Mutating a minibinder against a PIN domain protein

The target is a PIN domain-containing protein from the Terrabacteria group.

Target sequence: MKILIDTNVVIDLISEREPFVEEAVRLFQKIEQGNLEGYIAATTITNIFYIIRKIEGRAVALEAIKQLLSGLRLCSVDRQTIETALSFDLIDFEDGIQLACATLSQLDGIVTRDREDFLNSPLPVYSPTELLNQLE

Starting binder sequence: QKKRNKMDFENGFPGFIAKIFYRAIMRLLIRIFNSGGASEEDIERVFELKEEVKEIFEEIEELDEDEEDEYHELFDELFELFDELREIADRN

Computed backbone of the complex, before any changes:
């Protein structure tokens, strides 16, 4: 099962945010086990870099990215990705890029805490809890 | 790396996830201790849980790279301990 992981779910993990950190850890354990193939958009990497750099500095941010990429797969963001994202007309353009990545890479869906950010998605949209329940 | 049979805790995905969860558990412990409202019984249980968590984490650090099933079993124990700590934190 190939799933795009919303930037906010990655942030829940790396920021250790209560009460979401446990479900994020469970989800990433399913990826580590090979029960789930986790994908992120290349733009998620830049978002993660700036968030961690602000809190913990550049060296920590770069190491976190390296660790994430050791277990996650990366969707490229090229011209076709951007043009596809524009066609979705989502309120948040970065969410449009994520949806375009998932669609163009023929993924099985997106995992996010905020389903409304992906209204009218052509792919299934799961909460972390819904996805974890399906993998059992 | 053939020289070491240990799981790549420093540079691998399993170690990355484990370190994140360890910090989350320790932050929860600190919250309970700083609350000032936990009963003596709850504080004693939290000390026991802290030692169990530390022992499990030490076991995870000693695993070989081909002991993935053991890693996941130990992590399942961590989730159970975390759930108990959350219950203690929530009832303060």
């Amino acid at each position: 099962m190939k799933i795009l992981i919303d930037t906010n779910v990655v942030i829940d993990l790396i920021s250790e945010r209560e009460p979401f950190v446990e479900e994020a850890v469970r989800l990433f354990q399913k990826i580590e086990q090979g029960n789930l193939e986790g994908y992120i958009a290349a733009t998620t990497i830049t978002n993660i870099f700036y968030i961690i750099r602000k809190i913990e500095g550049r060296a920590v941010a770069l190491e976190a990215i390296k660790q994430l990429l050791s277990g996650l797969r990366l969707c490229s963001v090229d011209r076709q990705t951007i043009e596809t994202a524009l066609s979705f007309d989502l309120i948040d353009f970065e969410d449009g890029i994520q949806l375009a990545c998932a669609t163009l890479s023929q993924l099985d869906g997106i995992v996010t805490r905020d389903r409304e950010d992906f209204l009218n998605s052509p792919l299934p949209v799961y909460s972390p809890t819904e996805l974890l329940n399906q993998l059992e | 790396q053939k020289k070491r049979n240990k799981m790549d805790f420093e540079n691998g995905f399993p170690g990355f996830i484990a370190k994140i969860f360890y910090r989350a558990i320790m932050r929860l412990l600190i919250r309970i201790f700083n609350s000032g409202g936990a009963s003596e019984e709850d504080i004693e249980r939290v000390f026991e849980l802290k030692e169990e968590v530390k022992e499990i984490f030490e076991e995870i650090e000693e695993l070989d790279e081909d002991e993935e099933d053991e890693y996941h079993e130990l992590f399942d124990e961590l989730f159970e301990l975390f759930d108990e700590l959350r219950e203690i934190a929530d009832r303060n």

All structures and binding outcomes here are computed predictions, not measurements.

1. The first mutation is F82Y, in binder helix 4, and it is predicted to strengthen binding. Phenylalanine rests against target E22. Tyrosine keeps that contact and adds a hydrogen bond to target E18, so its hydroxyl probably makes the ring a better match for this acidic patch. The variant becomes the parent sequence.

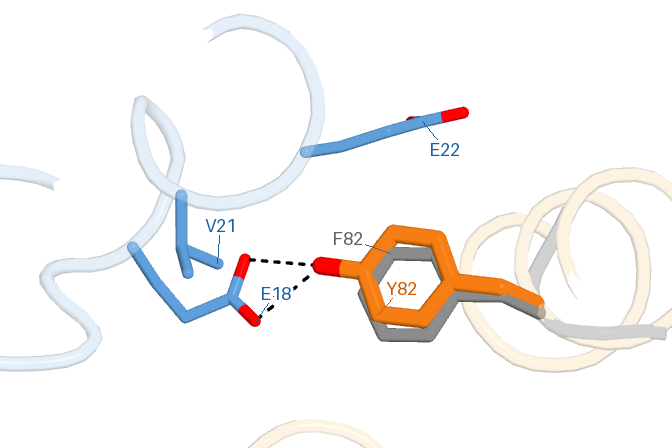
Binder F82Y beside target E18, V21 and E22, with the old side chain gray, the new one orange and target residues blue. Here and below, any dashes link polar atoms that lie close in one sampled model; a bond that most other predictions lack is treated as absent in the text.

2. With G12T, F13T, R31N and F75Q together, predicted binding is far weaker, and the parent sequence stays. In the parent, binder F13 (helix 2) covers target F28, I31, E32 and G71, and binder F75 (helix 4) lies on target V25 and Q29. The other two positions only graze the target. The variant cannot be placed reliably, plausibly because two aromatic contacts have given way to polar side chains.

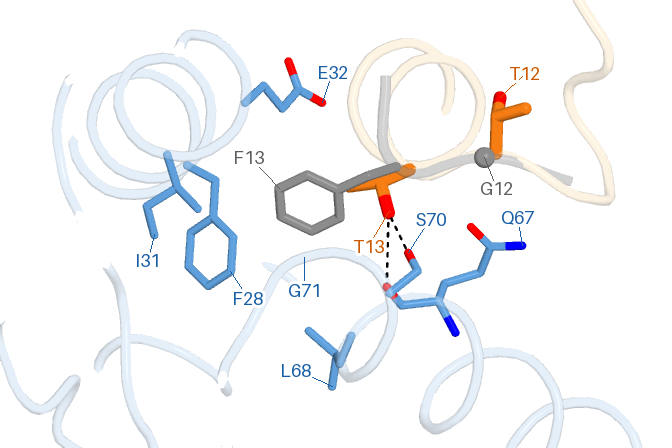
Binder F13T and G12T with target F28, I31, E32, Q67 and G71.

3. G12H, I17K, F79E and Y82K come out far behind in the prediction and are dropped. No dependable bound arrangement emerges, leaving only the old contacts to go on. Binder I17 sits against target F28, Q29 and E32, and binder F79 against target E22, V25, R26 and Q29. Burying charges there is likely costly, though no single mutation can be blamed.

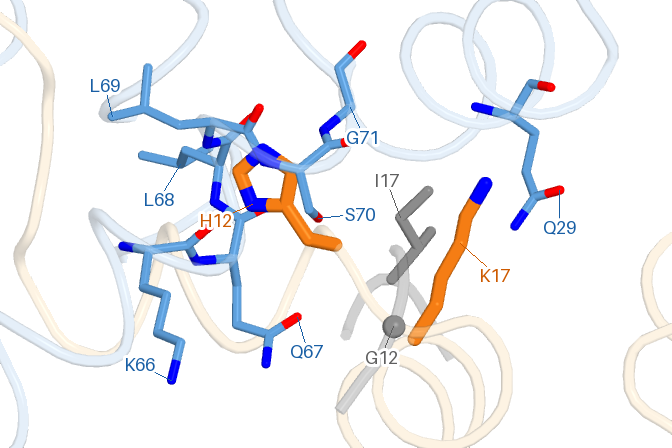
Binder I17K and G12H, laid onto the parent's pose, with target Q29, Q67, L68 and G71.

4. Combining I20S, F21I, R27Y and F79L is predicted to weaken binding greatly, so the parent is kept. Its I20 touches target L13, its F21 and F79 both reach target V25, and its R27 forms a salt bridge with target E16. The variant's placement is uncertain, but shrinking three hydrophobic side chains while removing a positive charge could account for the loss.

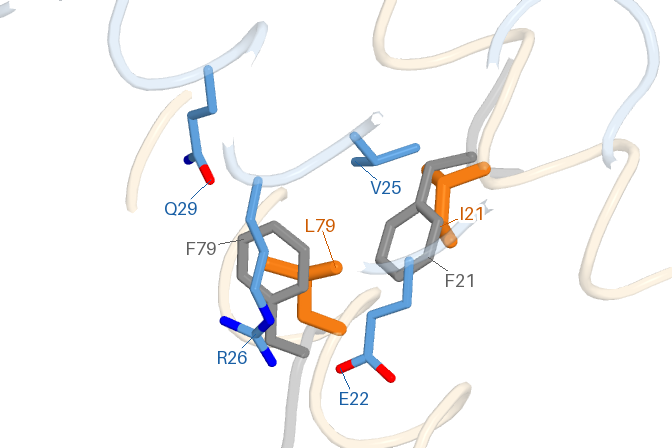
Binder F79L and F21I with target E22, V25, R26 and Q29.

5. P14V, F16W, I20V and F21H, all in binder helix 2, make the modelled interaction much weaker and are discarded. The tryptophan adds target L13 and I14 to its neighbours, the histidine hydrogen-bonds to target E22, and both valines keep the old contacts. The only contact lost is between binder F13 and target I31, which hardly explains so large a drop.

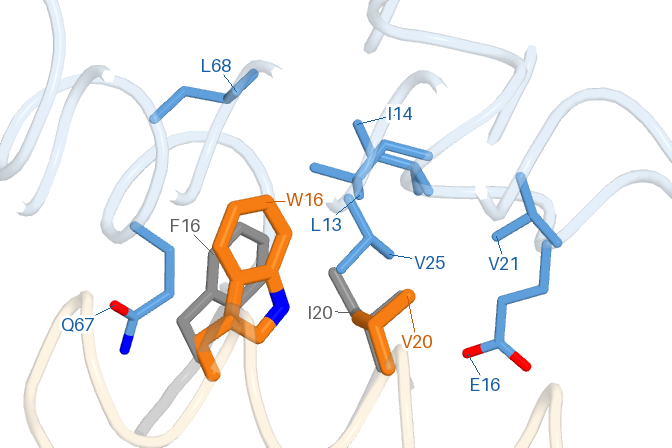
Binder F16W and I20V with target L13, I14, Q67 and L68.

6. The variant with F13N, P14H, Y71D and F79W comes out behind in the prediction and is not kept. Binder N13 trades the ring's broad packing for a hydrogen bond to target S70. Binder D71 lets go of target Q29, although W79 gains a hydrogen bond to it, and binder H14 stays against target E32. The new polar contacts probably cannot repay the lost packing.

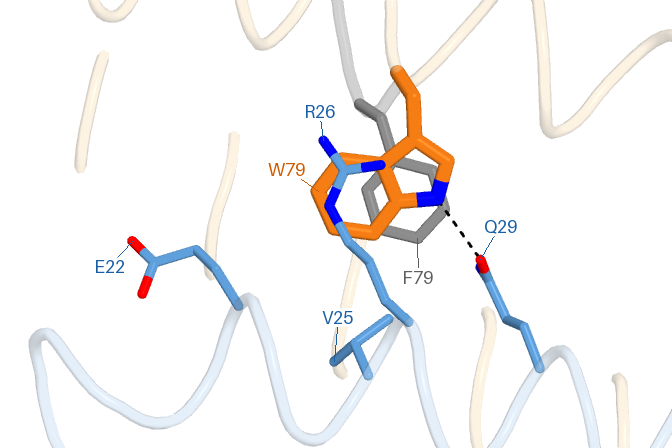
Binder F79W with target E22, V25, R26 and Q29.

7. P14E alone leaves predicted binding about the same, and the parent is unchanged. Both side chains lie against target E32, and glutamate brings a like charge close to it. Any repulsion seems small or offset, perhaps because a flexible side chain near the start of helix 2 can turn its charge toward water.

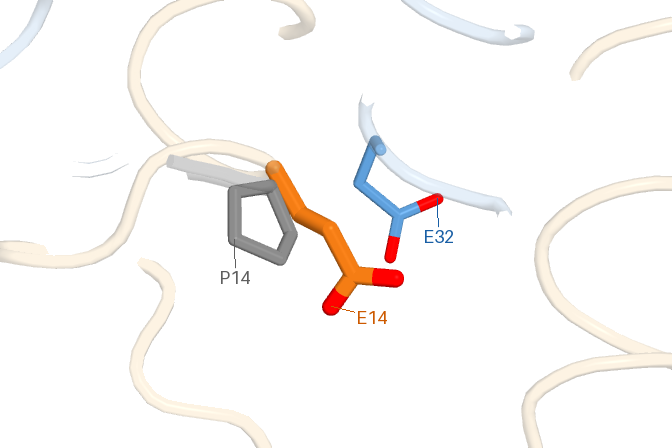
Binder P14E beside target E32.

8. E10N, G12S, Y71H and Y82R are predicted to weaken binding sharply, and none is adopted. Binder positions 10 and 12 still just brush target Q67. Binder R82 forms salt bridges with target E18 and E22, while H71 loses the tyrosine's hydrogen bond and packing with target Q29. Losing either tyrosine, or the loop glycine's flexibility, may outweigh the new charge pairs.

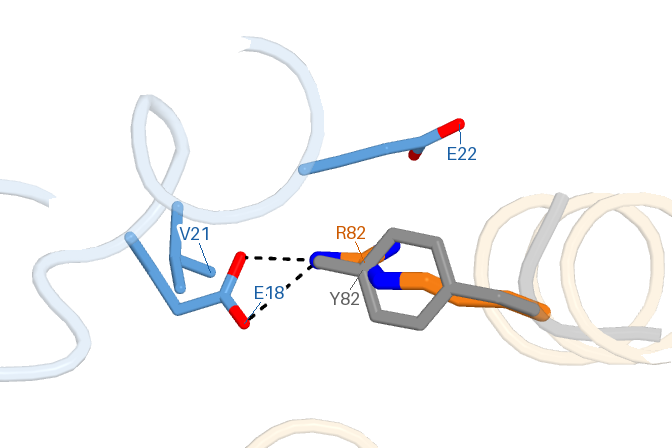
Binder Y82R with target E18, V21 and E22.

9. With P14E, F16W and I20K, the modelled interaction gets stronger, and this becomes the parent sequence. Binder W16 keeps target A64, Q67 and L68 and extends to L13 and I14. Binder K20 still touches target L13, but also lies along I14 and E16, hydrogen-bonding to the backbone of the first and forming a salt bridge with the second. Lysine's greasy stem and charged tip seem suited to this border between hydrophobic and acidic surface. P14E was neutral alone, so the gain probably involves the other two mutations, whose effects cannot be separated.

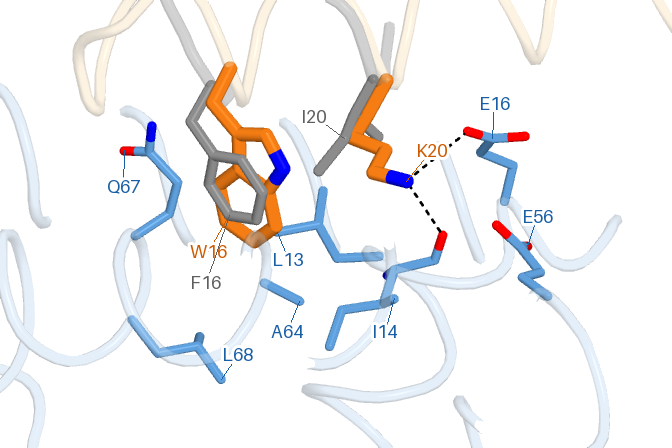
Binder F16W and I20K with target L13, I14, E16, A64, Q67 and L68.

10. G12T, R27K, L28V and D83R come out ahead in the prediction, and all four enter the parent sequence. Binder D83 sat near a like charge, target E22, with which R83 now makes a salt bridge. Binder K27 keeps the bridge to target E16 and adds a hydrogen bond to the backbone of target S15, while binder T12 and V28 make only glancing contact. Elsewhere, binder R31 pairs with target E18 as Y82 releases it. Better charge matching is a likely reason for the group's gain.

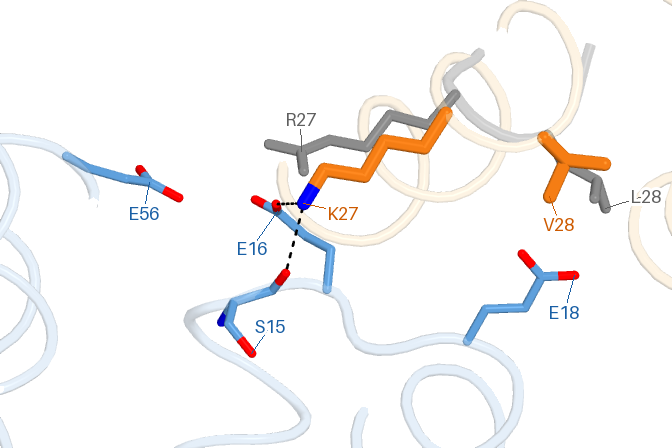
Binder R27K and L28V with target S15, E16, E18 and E56.

11. F13L comes out about level in the prediction and is not carried forward. Leucine gives up the ring's contacts with target F28 and G71, but stays against target E32 and Q67 and keeps the backbone hydrogen bond to Q67. An aromatic ring is apparently not essential here.

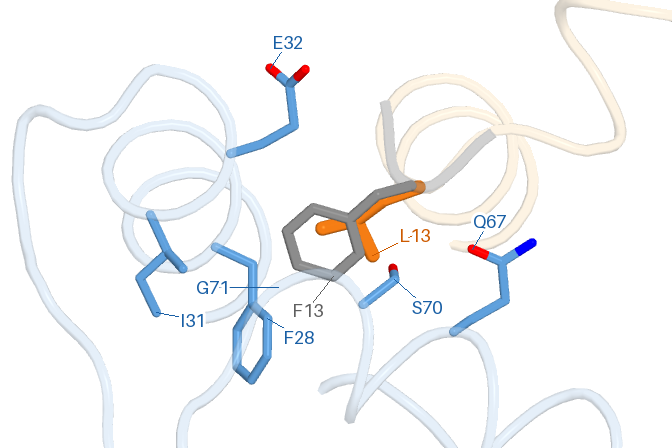
Binder F13L with target F28, E32, Q67 and G71.

12. Predicted binding is weaker with F75L, so phenylalanine stays. Leucine still touches target Q29, but other contacts shift: binder I17 leaves target V25, binder F21 leaves target E22, and binder R31 loses its salt bridge with target E18. The larger ring may help set how the two binder helices sit on the target.

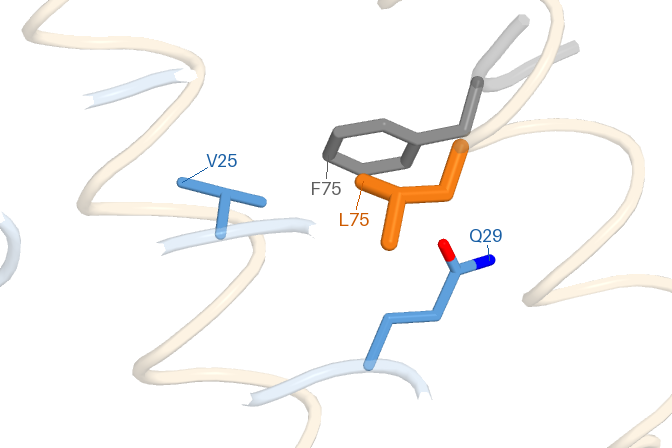
Binder F75L with target V25 and Q29.

13. K3H, F13L and M26I make little difference to the modelled interaction, and the parent stands. Binder positions 3 and 26 have no lasting contact with the target before or after. Binder L13 behaves as in variant 11, holding on to target E32 and Q67, which supports the view that leucine is tolerated.

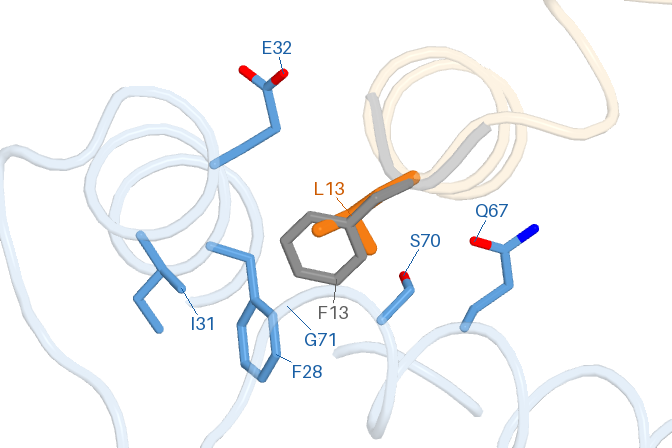
Binder F13L among target F28, I31, E32, Q67, S70 and G71.

14. The set I17E, Y71R, F79Y and R83A is predicted to weaken binding by a wide margin and is dropped. Its bound position is too uncertain to read new contacts from. In the parent, binder I17 lies on target V25 and F28, a hydrophobic surface likely to disfavor glutamate, echoing the lysine in variant 3. Alanine also cannot replace binder R83's salt bridge with target E22.

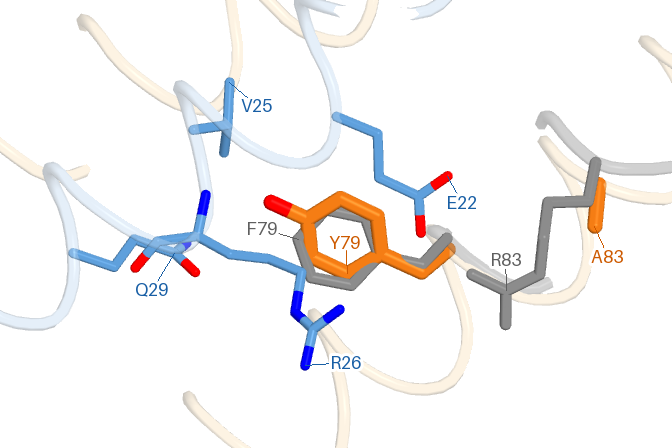
Binder F79Y and R83A, laid onto the parent's pose, with target E22, V25, R26 and Q29.

15. With N11H, F13T, E14N and R31K, the modelled interaction gets far weaker, and the parent is retained. Binder T13 hydrogen-bonds to target S70 but loses target F28, G71 and Q67, including the backbone hydrogen bond. Binder K31 fails to keep the salt bridge with target E18, and N14 only skims target E32. A new hydrogen bond from binder H11 to target E63 evidently does not compensate.

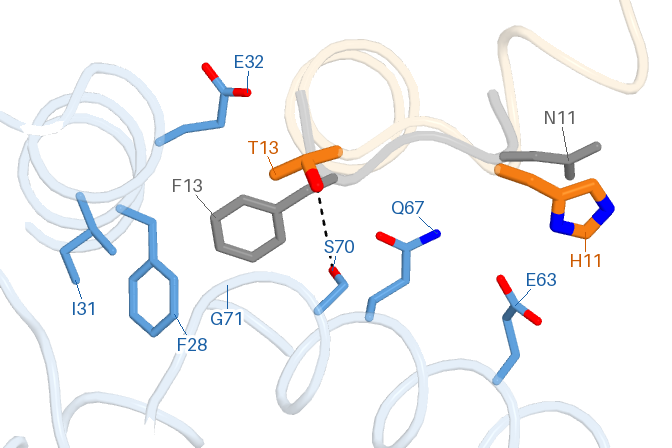
Binder F13T and N11H with target F28, E32, E63, Q67 and S70.

16. T12H, E14G, R31A and F79L come out behind in the prediction and are set aside. Binder L79 keeps target E22 and R26 but no longer reaches V25, and binder A31 cannot pair with target E18. Binder H12 and G14 touch the target only lightly, and the backbone hydrogen bond between binder N11 and target Q67 disappears. Any of these losses could contribute.

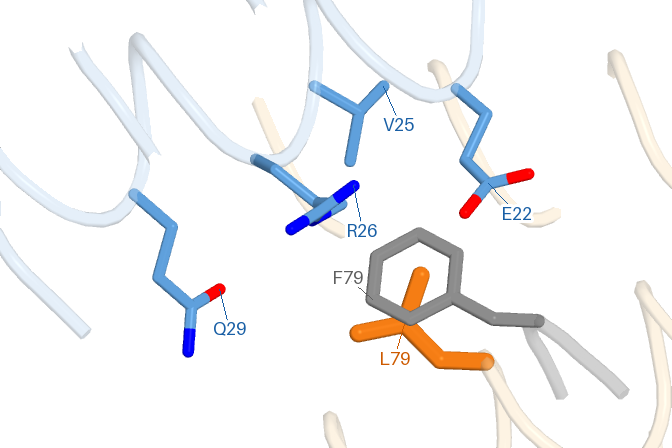
Binder F79L with target E22, V25, R26 and Q29.

17. For F13L, K27R, V28L and H72F together, predicted binding is weaker, so none is taken up. Binder R27 preserves the bonds to target S15 and E16, while F72 exchanges a hydrogen bond to target Q33 for contact with target Q29. This time both binder L13 and N11 lack their backbone hydrogen bonds to target Q67, and binder W16 loses target L68. That suggests a looser fit around the start of helix 2.

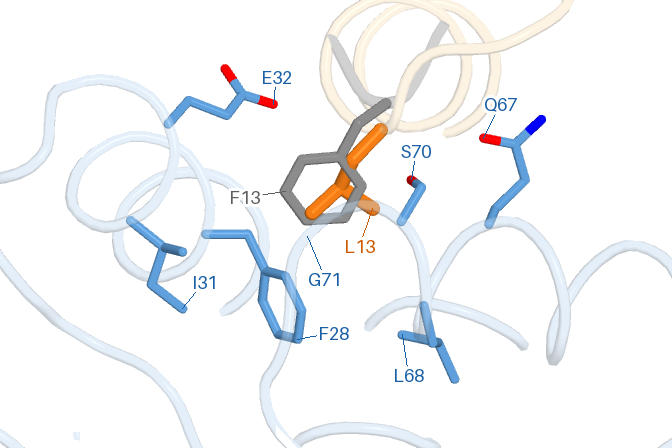
Binder F13L with target F28, E32, Q67, L68 and G71.

18. F13I by itself is predicted to weaken binding greatly and is not adopted. Like leucine in variant 11, isoleucine touches target E32 and Q67 and loses F28 and G71, but it also loses the backbone hydrogen bond to Q67. As the two are isomers, shape is the likely cause: branching at the beta carbon may crowd the backbone. Threonine branches there too, and both variants carrying F13T fell far behind.

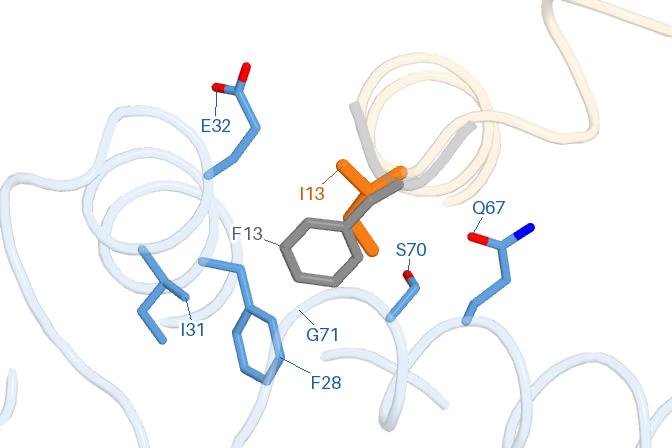
Binder F13I with target F28, E32, Q67 and G71.

19. H72F alone leaves predicted binding essentially unchanged, and the parent sequence stays. Phenylalanine cannot make the histidine's hydrogen bond to target Q33, but rests against both Q33 and Q29 of the target, apparently an even trade. This mutation on its own therefore does not explain variant 17.

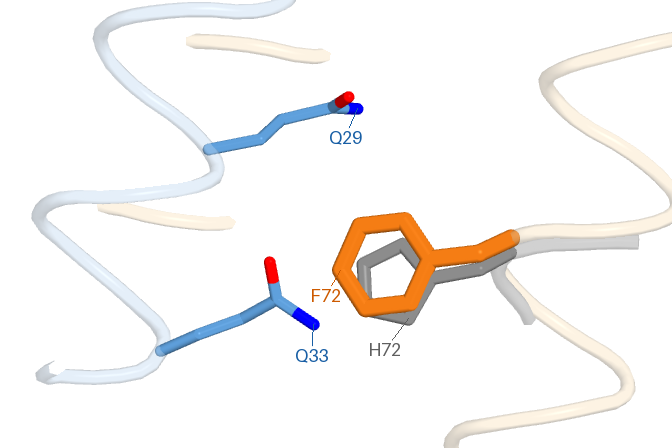
Binder H72F with target Q29 and Q33.

The best design overall is variant 10, which carries G12T, P14E, F16W, I20K, R27K, L28V, F82Y and D83R. Its predicted binding is far stronger than that of the starting binder, and its interface is modelled with confidence.

Final binder sequence: QKKRNKMDFENTFEGWIAKKFYRAIMKVLIRIFNSGGASEEDIERVFELKEEVKEIFEEIEELDEDEEDEYHELFDELFELYRELREIADRN

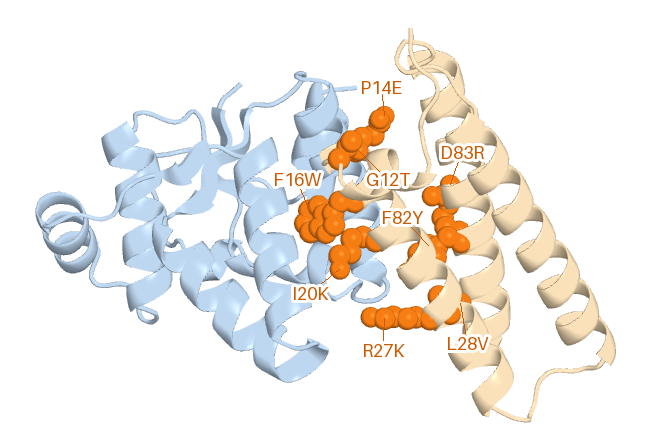
The whole final complex, with the target pale blue, the binder pale orange and side chains that differ from the start as orange spheres.

For this target, the predictions favor a hydrophobic centre built from binder helices 2 and 4. Binder position 13 takes phenylalanine or leucine, ideally with its backbone hydrogen bond to target Q67 intact. In the best design, binder W16 spans target L13, I14, A64, Q67 and L68, and binder I17, F21 and F79 gather around target V25. Phenylalanine does better than leucine at binder position 75. Tyrosine improved on phenylalanine at position 82, although its hydrogen bond to target E18 is absent from the final model.

Beside that centre, the predictions favor positive side chains facing the target's glutamates: binder K20, R23 and K27 at target E16, binder R31 and R86 at target E18, and binder R83 at target E22. None was tested singly, so the pattern is better supported than any one pair. Binder positions 14 and 72 allow some latitude, accepting glutamate and phenylalanine respectively.

The predictions argue most directly against isoleucine at binder position 13 and leucine at 75. Variants with several mutations also caution against small polar residues at 13, charge at 17, a smaller or charged side chain at 79, and giving up aromatic packing in exchange for extra hydrogen bonds or salt bridges.